# Reading a minibinder's interface one mutant at a time

The target is a PadR-like family transcriptional regulator from Actinomycetota.

Target sequence: MTNEDRRPVWLRGVLDFCLLALLADGEAYGYELARRLEEHGLGTVPGGSLYPALLRREKLGHLRAEWRAGEGGPGRKYYAITPTGRAALEREAVAWRGFAAGVEATITGVAAR

Starting minibinder sequence: SAEEAEKRFERLIKEGRISEARRFARRLAEELKRRGGIKEELYQILKSVFDNPDASLYALEMAFYEVLEALKEAE

The two are predicted to dock like this:
């Protein structure tokens, strides 16, 4: 494959932040979260990247998780944001917006050439 | 070890050998259950994923990483 998709490289640093933001809208399980990331144009996220990011936030107390038995199908691990997670999300979103604005300014200057 | 188990599972997934990855994860879960490293209720839920070849790749991966965390705690 000669085409490169840079989104996995860029997403690696912010995946757990994005997942926390998605969970602010309600609880979800892994497949659901992966679908939403794709819908936002962030690319396909393998489970090997998804679970460690969720576990990291769970260990920090930003998420809580529960395995639930399926209704005629396999069980799923559901995640929900905690009050501590919402506070972290709010602070991180402010910091991210400043950082992202810097990146945009940088690449706008390059494109003007 | 947990590190070796993770590398093996990830290699099987990367190579598209999903049925082999599922069987590997199931056997690891069964072994850990026998040792008392996974509570019965959780084990049955994880088993429901490993025993279902139609479970999504995300379901398989999430269940495997749950087994992996239990293995790390047992080491």
């Amino acid at each position: 494959m000669t085409n490169e998709d840079r989104r996995p490289v860029w997403l690696r640093g912010v995946l757990d932040f994005c997942l926390l933001a998605l969970l602010a809208d309600g609880e979800a399980y892994g497949y659901e979260l992966a679908r939403r990331l794709e819908e936002h144009g962030l690319g396909t996220v393998p489970g090997g990247s998804l679970y460690p990011a969720l576990l990291r936030r769970e260990k920090l107390g930003h998420l809580r998780a529960e395995w639930r038995a399926g209704e005629g199908g396999p069980g799923r691990k559901y995640y929900a944001i905690t009050p501590t997670g919402r506070a972290a999300l709010e602070r991180e979103a402010v910091a991210w917006r400043g950082f992202a604005a810097g990146v945009e300014a940088t690449i706008t200057g390059v494109a003007a050439r | 070890s947990a590190e070796e188990a993770e590398k093996r599972f990830e290699r099987l997934i990367k190579e598209g050998r999903i049925s082999e990855a599922r069987r590997f994860a199931r056997r690891l879960a069964e072994e850990l259950k026998r040792r008392g490293g996974i509570k019965e209720e959780l084990y049955q839920i994880l088993k429901s994923v490993f025993d279902n070849p139609d479970a999504s790749l995300y379901a398989l991966e999430m269940a495997f990483y749950e087994v992996l965390e239990a293995l790390k705690e047992a080491e």

Every structure and every verdict on binding below is a computed prediction, and no experiment stands behind any of them.

## 1. L46M + Y65H

What happens when the starting design takes L46M in helix 3 and Y65H in helix 4? The mutant is less likely to bind, by the model, so the start remains the parent sequence. In the parent, binder Leu46 lies against the target's Trp67, while binder Tyr65 covers Gly48 and Tyr51. The mutant's placement is too uncertain to read new contacts from. One possible reason is that histidine, smaller and more polar than tyrosine, covers the target's Tyr51 less well, but the two substitutions were not separated.

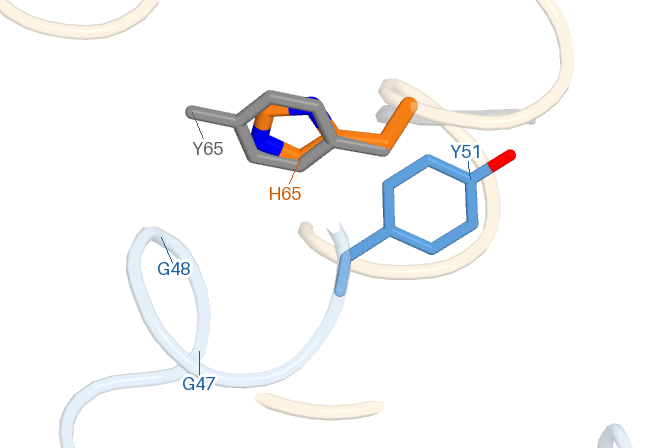
Y65H near the target's Gly47, Gly48 and Tyr51, with the old side chain in gray, the new one in orange and the target's residues in blue. Dashes in these pictures mark polar contacts in a single prediction; the discussion ignores those that don't recur across predictions.

## 2. E61D + E66A

Can two glutamates in helix 4 be trimmed, one to a shorter acid and one to alanine? The pair is predicted to be strongly deleterious, and the parent sequence stays as it was. Binder Glu61 hydrogen-bonds through its side chain to the backbone of the target's Gly47. Binder Glu66 hydrogen-bonds to Trp67 and forms a salt bridge with Lys77. The mutant has no dependable pose, but alanine has no charge to offer Lys77, which probably contributes.

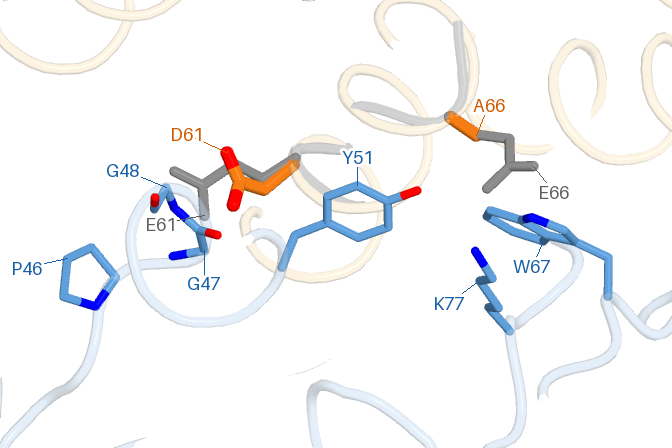
E61D and E66A laid onto the earlier design's pose, near the target's Pro46, Gly47, Gly48, Tyr51, Trp67 and Lys77.

## 3. A59Q + M62E

What if helix 4 becomes more polar, through A59Q and M62E? The modelled interface improves, and this mutant becomes the parent sequence. Ala59 had no steady contact, whereas Gln59 rests on the target's Arg76. Met62 had packed on Tyr51 and Tyr79; Glu62 instead meets Tyr51, Trp67 and Lys77, and its side chain hydrogen-bonds to the backbone of Lys77. Nearby, binder Tyr58 and Glu61 also gain contact with Tyr51. A likely reason is that polar side chains suit the neighborhood of the charged Arg76 and Lys77, though the credit can't be divided.

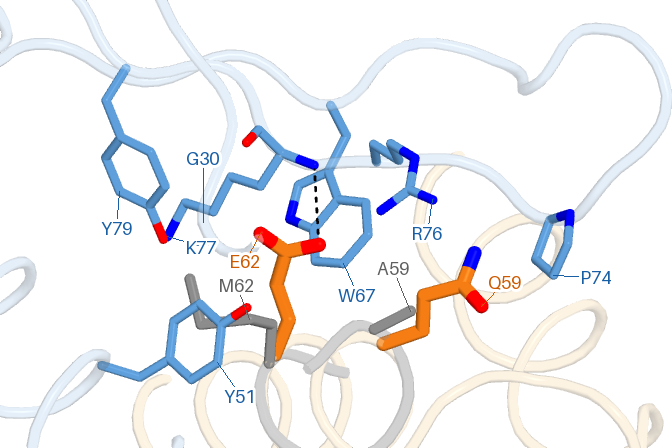
A59Q and M62E near the target's Gly30, Tyr51, Trp67, Pro74, Arg76, Lys77 and Tyr79.

## 4. L46V + Y58D

Can the design give up a large aromatic in helix 4 for a small acid, Y58D, while L46V trims helix 3? It can: the mutant is more likely to bind, by the model, and becomes the parent sequence. Tyr58 had packed broadly, touching the target's Tyr31, Ala34, Gly47, Leu50 and Tyr51, and its side chain had hydrogen-bonded to the backbone of Val45. Asp58 keeps only the packing on Tyr31 and a hydrogen bond from its own backbone to Tyr51, but adds a salt bridge with Arg76. Val46 loses the old contact with Trp67, and binder Glu61 lets go of Gly47. The opposite charges of Asp58 and Arg76 may outweigh these losses.

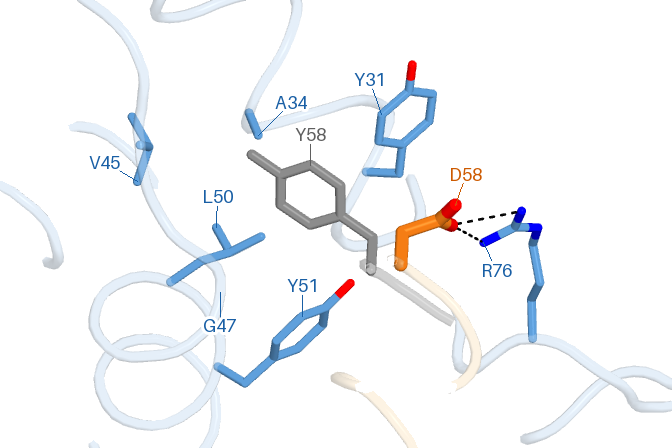
Y58D near the target's Tyr31, Ala34, Val45, Gly47, Leu50, Tyr51 and Arg76.

## 5. S48Y + E62S

What do S48Y in helix 3 and E62S in helix 4 do together? They are predicted to be beneficial, and the mutant becomes the parent sequence. Ser48 had only grazed the target's Pro74; Tyr48 packs on both Gly73 and Pro74. At position 62, serine keeps contact with Trp67 but loses Tyr51 and Lys77, including the hydrogen bond to the Lys77 backbone. Elsewhere, binder Glu10 now packs on Gly48, Val49 on Trp67 and Asn52 on Pro74. Tyrosine's broad aromatic face, well suited to lying against proline, is a plausible source of the gain.

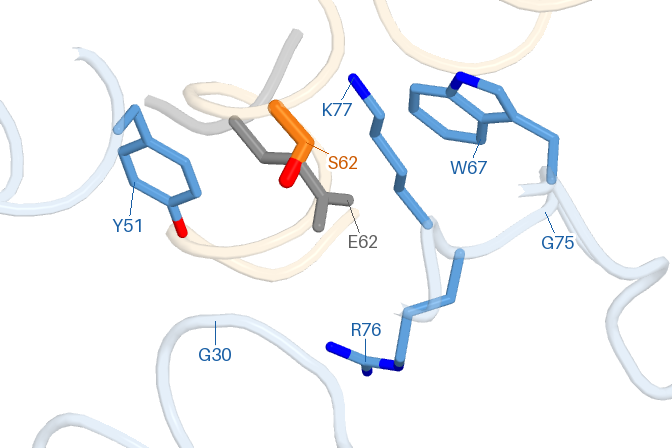
E62S near the target's Gly30, Tyr51, Trp67, Gly75, Arg76 and Lys77.

## 6. Q59D + E69L

Would helix 4 do better with an acid at 59 and a greasy side chain at 69? By the model, this mutant is far less likely to bind, so the parent sequence is unchanged. Gln59 hydrogen-bonds through its side chain to the backbones of the target's Pro74 and Gly75. Asp59 loses both bonds, though it gains a salt bridge with Arg76. Glu69 has a salt bridge with Lys59 that Leu69 cannot form, and the packing on Leu55 nearly vanishes too. The new ion pair apparently doesn't make up for what is lost across the two sites.

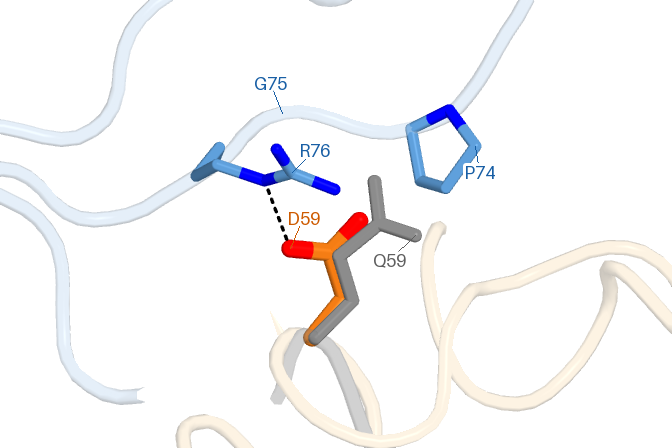
Q59D near the target's Pro74, Gly75 and Arg76.

## 7. L42M + A63V

Is there room for L42M in helix 3 and a slightly larger side chain, A63V, in helix 4? The modelled interface deteriorates sharply, and the parent sequence stands. The direct contacts don't show why: residue 42 grazes the target's Trp67 before and after, and residue 63 packs on Trp67 in both cases. The losses lie elsewhere, where binder Val49 leaves Trp67 and Pro74, and Glu10 leaves Gly48. Valine's extra bulk at 63 might shift the fit, but that is only a guess.

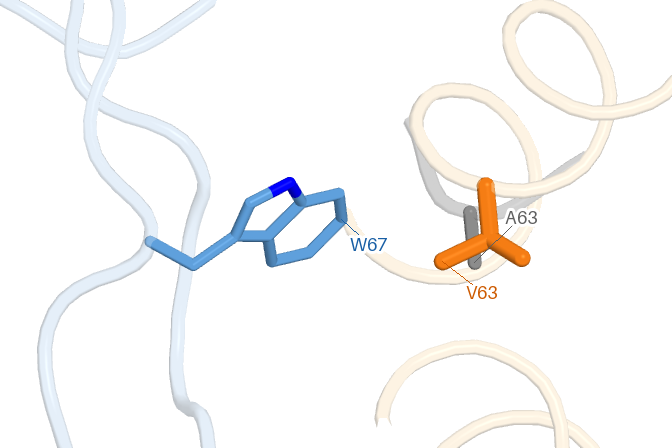
A63V near the target's Trp67.

## 8. E10N + D58S

Can two acids, Glu10 in helix 1 and Asp58 in helix 4, be replaced by neutral polar residues? The pair is predicted to be strongly deleterious, leaving the parent sequence in place. Glu10's side chain hydrogen-bonds to the backbone of the target's Gly48, a residue that Asn10 scarcely reaches. Ser58 keeps hydrogen bonds to Tyr51 and to the backbone of Tyr31, but loses the one to Gly30 and the salt bridge with Arg76. Serine carries no charge to pair with that arginine, a likely part of the cost.

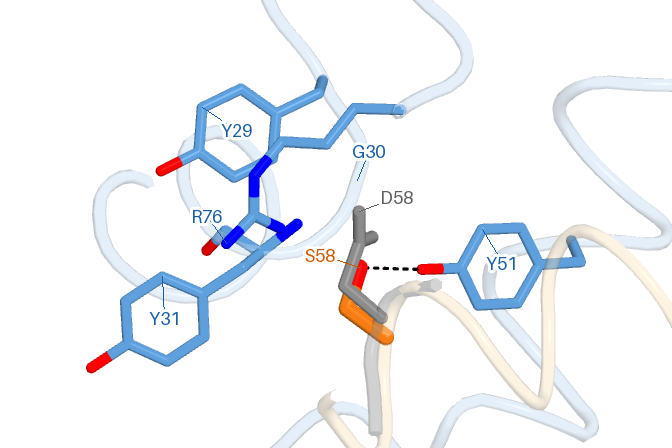
D58S near the target's Tyr29, Gly30, Tyr31, Tyr51 and Arg76.

## 9. I45A + A55V

What if bulk is removed from helix 3 by I45A and added to a loop by A55V? The mutant is much less likely to bind, by the model, and the parent sequence holds. Ile45 packs on the target's Trp67; Ala45 has no steady contact. Val55 does pack on Pro74, which Ala55 had only brushed. The simplest reading is that alanine is too small to cover Trp67 and that the gain at Pro74 doesn't compensate.

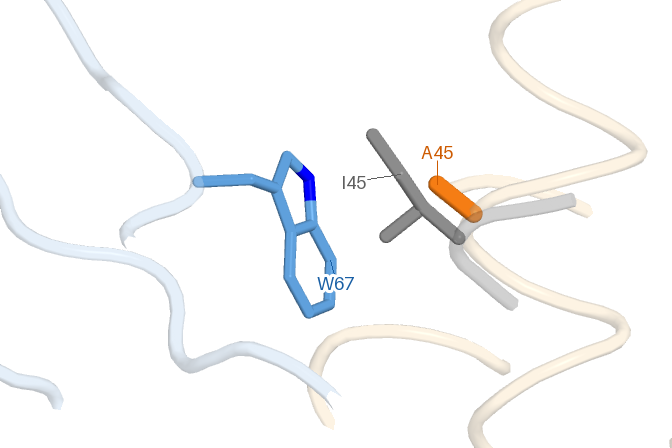
I45A near the target's Trp67.

## 10. L42R + E61L

Does the interface accept a charge at 42 in helix 3 and a hydrophobic residue at 61 in helix 4? It is predicted to suffer badly, so the parent sequence remains. Arg42 loses even the faint touch Leu42 had on the target's Trp67. Leu61 packs on Tyr31 and Tyr51, but Glu61's hydrogen bond to Tyr31 is gone. Leucine's side chain cannot hydrogen-bond, which may matter here more than the added packing.

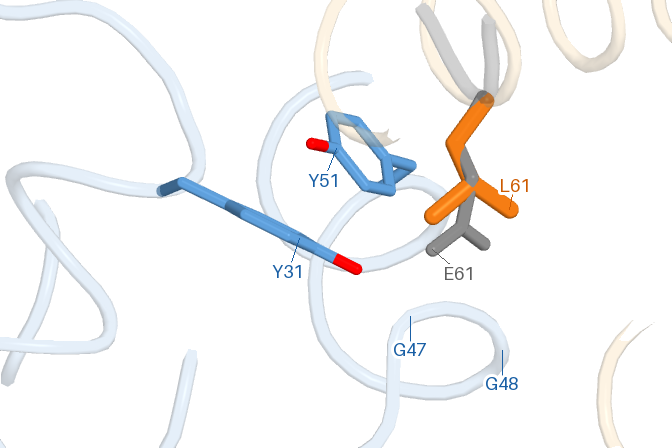
E61L near the target's Tyr31, Gly47, Gly48 and Tyr51.

## 11. D58S + A63K

How does D58S fare when its partner is A63K, also in helix 4? This mutant too is predicted to be strongly deleterious, and the parent sequence is kept. In the parent, Asp58 bonds with the target's Gly30, Tyr31, Tyr51 and Arg76, while Ala63 packs on Trp67. The mutant's pose is too unsure to show what replaces those contacts. A plausible factor is charge: the binder loses a negative group and gains a positive one near a surface that includes Arg76 and Lys77.

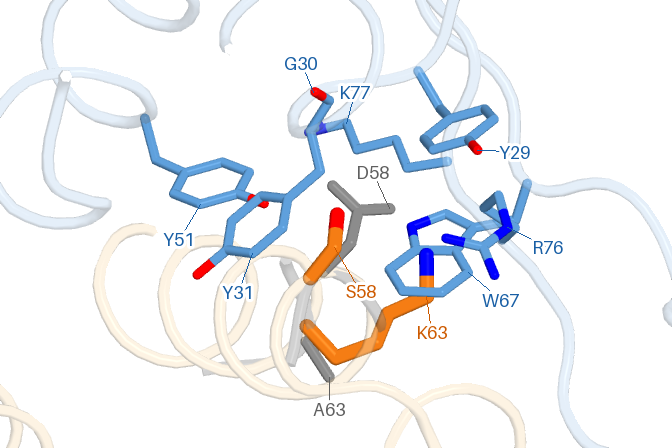
D58S and A63K laid onto the earlier design's pose, near the target's Tyr29, Gly30, Tyr31, Tyr51, Trp67, Arg76 and Lys77.

## 12. L57Q + A63P

Can helix 4 take a polar residue at 57 and a proline at 63? The modelled interface becomes far worse, and the parent sequence is retained. Gln57 trades Leu57's packing on the target's Tyr31 for a hydrogen bond to the same residue, and Pro63 still packs on Trp67. Farther off, binder Ser56 loses its hydrogen bond to Arg76, and Glu10 its hold on Gly48. Proline generally disrupts helices, so a disturbed helix 4 is one likely explanation.

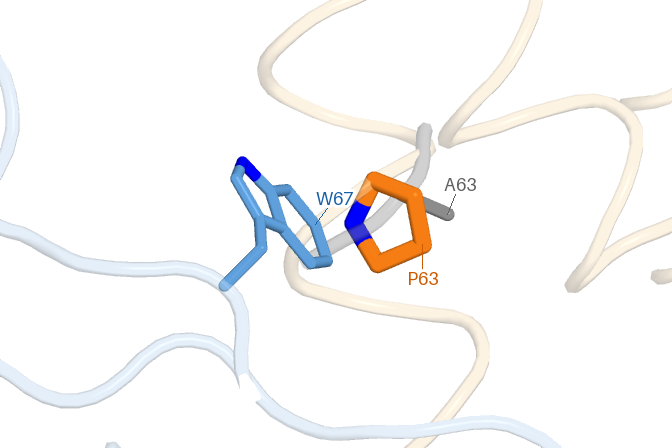
A63P near the target's Trp67.

## 13. E6R + N52Y

Do E6R in helix 1 and N52Y in a loop change the picture? They are predicted to be neutral, about level with the parent sequence, which stays in place. Glu6 had barely met the target's Gly48 and Pro52, and Arg6 has no steady contact. Asn52 packs on Pro74; Tyr52 packs on Gly73 and Pro74, and its side chain hydrogen-bonds to the backbone of Gly72. More contact at the loop brings no predicted gain, and the contacts don't say why.

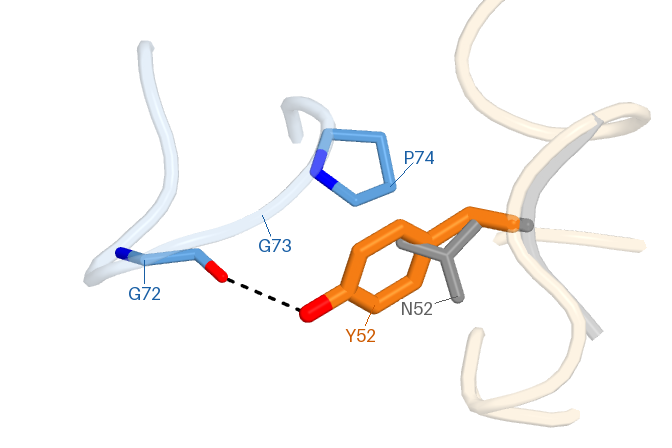
N52Y near the target's Gly72, Gly73 and Pro74.

## 14. Y48H + D58R

What follows from Y48H in helix 3 and a reversal of charge, D58R, in helix 4? The mutant is far less likely to bind, by the model, and the parent sequence is unchanged. Tyr48 packs on the target's Gly73 and Pro74, and Asp58 has its salt bridge with Arg76. No trustworthy pose emerges for the mutant, but an arginine at 58 would put like charges near each other, a probable source of trouble.

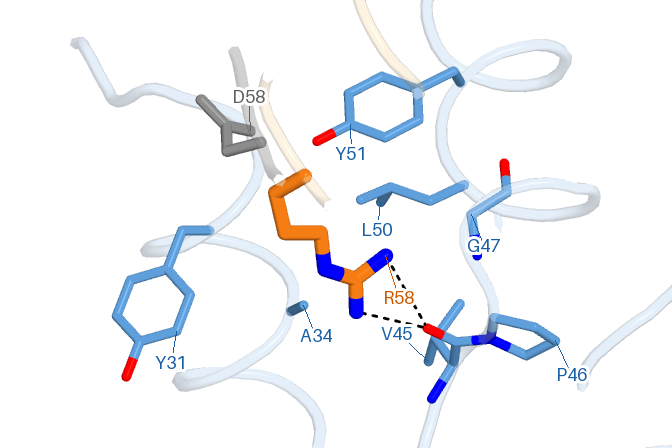
D58R near the target's Tyr31, Ala34, Val45, Pro46, Gly47, Leu50 and Tyr51.

## 15. S56A + L57N

Can S56A, in the loop, and L57N, at the neighboring position in helix 4, be tolerated? Together they are predicted to be strongly deleterious, and the parent sequence stays. Ser56 hydrogen-bonds to the target's Arg76, which Ala56 only grazes. Leu57 packs on Tyr31, while Asn57 finds no steady contact. Alanine's side chain cannot hydrogen-bond and asparagine is less hydrophobic than leucine, so either change could contribute.

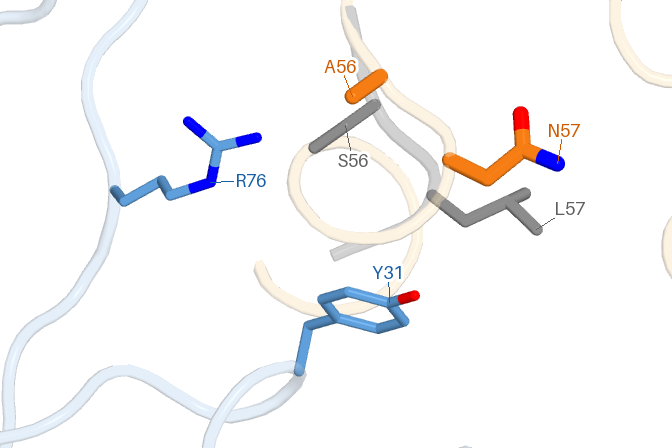
S56A and L57N near the target's Tyr31 and Arg76.

## 16. S56Y + S62A

What if Ser56 becomes a large aromatic while Ser62 loses its hydroxyl? The modelled interface deteriorates greatly, so the parent sequence is kept. Tyr56 packs on the target's Arg76 but no longer hydrogen-bonds to it. Ala62 packs on Trp67, as Ser62 did, and on Tyr51 as well. The lost hydrogen bond may count, yet the contacts alone don't account for so large a drop.

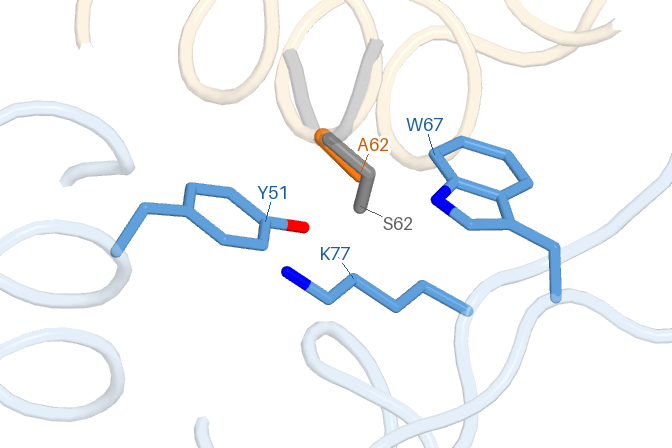
S62A near the target's Tyr51, Trp67 and Lys77.

## 17. S62F + E69Y

Would aromatics at 62 and 69 in helix 4 grip the target better? The mutant is much less likely to bind, by the model, and the parent sequence stands. Ser62 packs on the target's Trp67, and Glu69 packs on Leu55 and forms a salt bridge with Lys59. The mutant's pose is not reliable enough to compare. Tyrosine lacks the negative charge that pairs with Lys59, one likely reason, and Phe62 is much bulkier than serine.

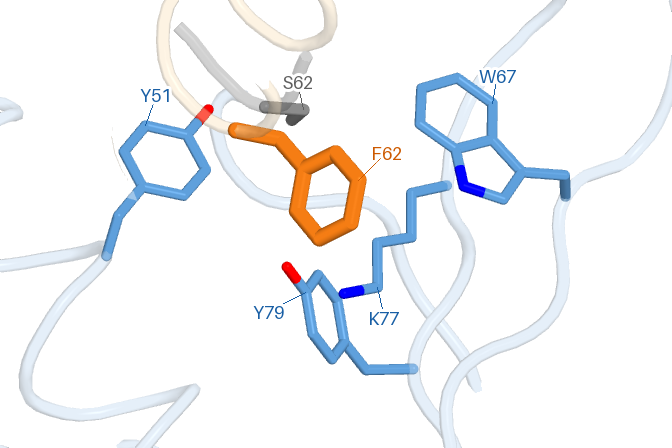
S62F near the target's Tyr51, Trp67, Lys77 and Tyr79.

## What this target wants from a binder

The overall best is the mutant formed by S48Y + E62S, predicted far more likely to bind than the start.

Final minibinder sequence: SAEEAEKRFERLIKEGRISEARRFARRLAEELKRRGGIKEELYQIVKYVFDNPDASLDQLESAFYEVLEALKEAE

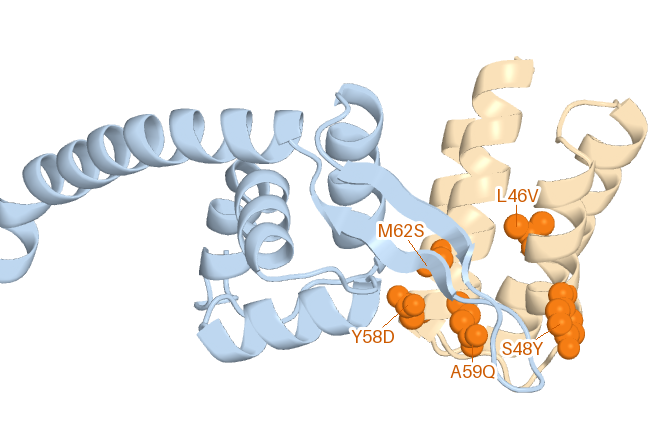
The whole final complex, with the target in pale blue, the binder in pale orange, and the side chains changed by L46V, S48Y, Y58D, A59Q and M62S as orange spheres.

Every mutant carried two substitutions, so these lessons describe what the predictions favor, not proven effects of single residues.

Helix 4 carries much of the interface. The predictions favor an acid at 58, facing the target's Arg76: serine there fared badly with two different partners, and arginine with a third. They also favor glutamate at 61, 66 and 69, near Tyr31, Lys77 and Lys59 respectively. Position 59 suits glutamine, which reaches the backbones of Pro74 and Gly75. Serine is the best found at 62, and small alanine at 63, where valine, lysine and proline all came with large losses. Leucine at 57 suits Tyr31.

In helix 3, isoleucine at 45 covers Trp67 and tyrosine at 48 covers Gly73 and Pro74. Around these, Glu10 holds Gly48 and Ser56 holds Arg76. The loop at 52 looks more forgiving.

What to avoid, on this evidence, is removing the binder's acids near the target's basic residues, shrinking the side chain that covers Trp67, or adding bulk to helix 4 at 62 and 63. Nor is more contact a safe guide: several mutants gained packing at the changed position and were still predicted to do no better, or far worse.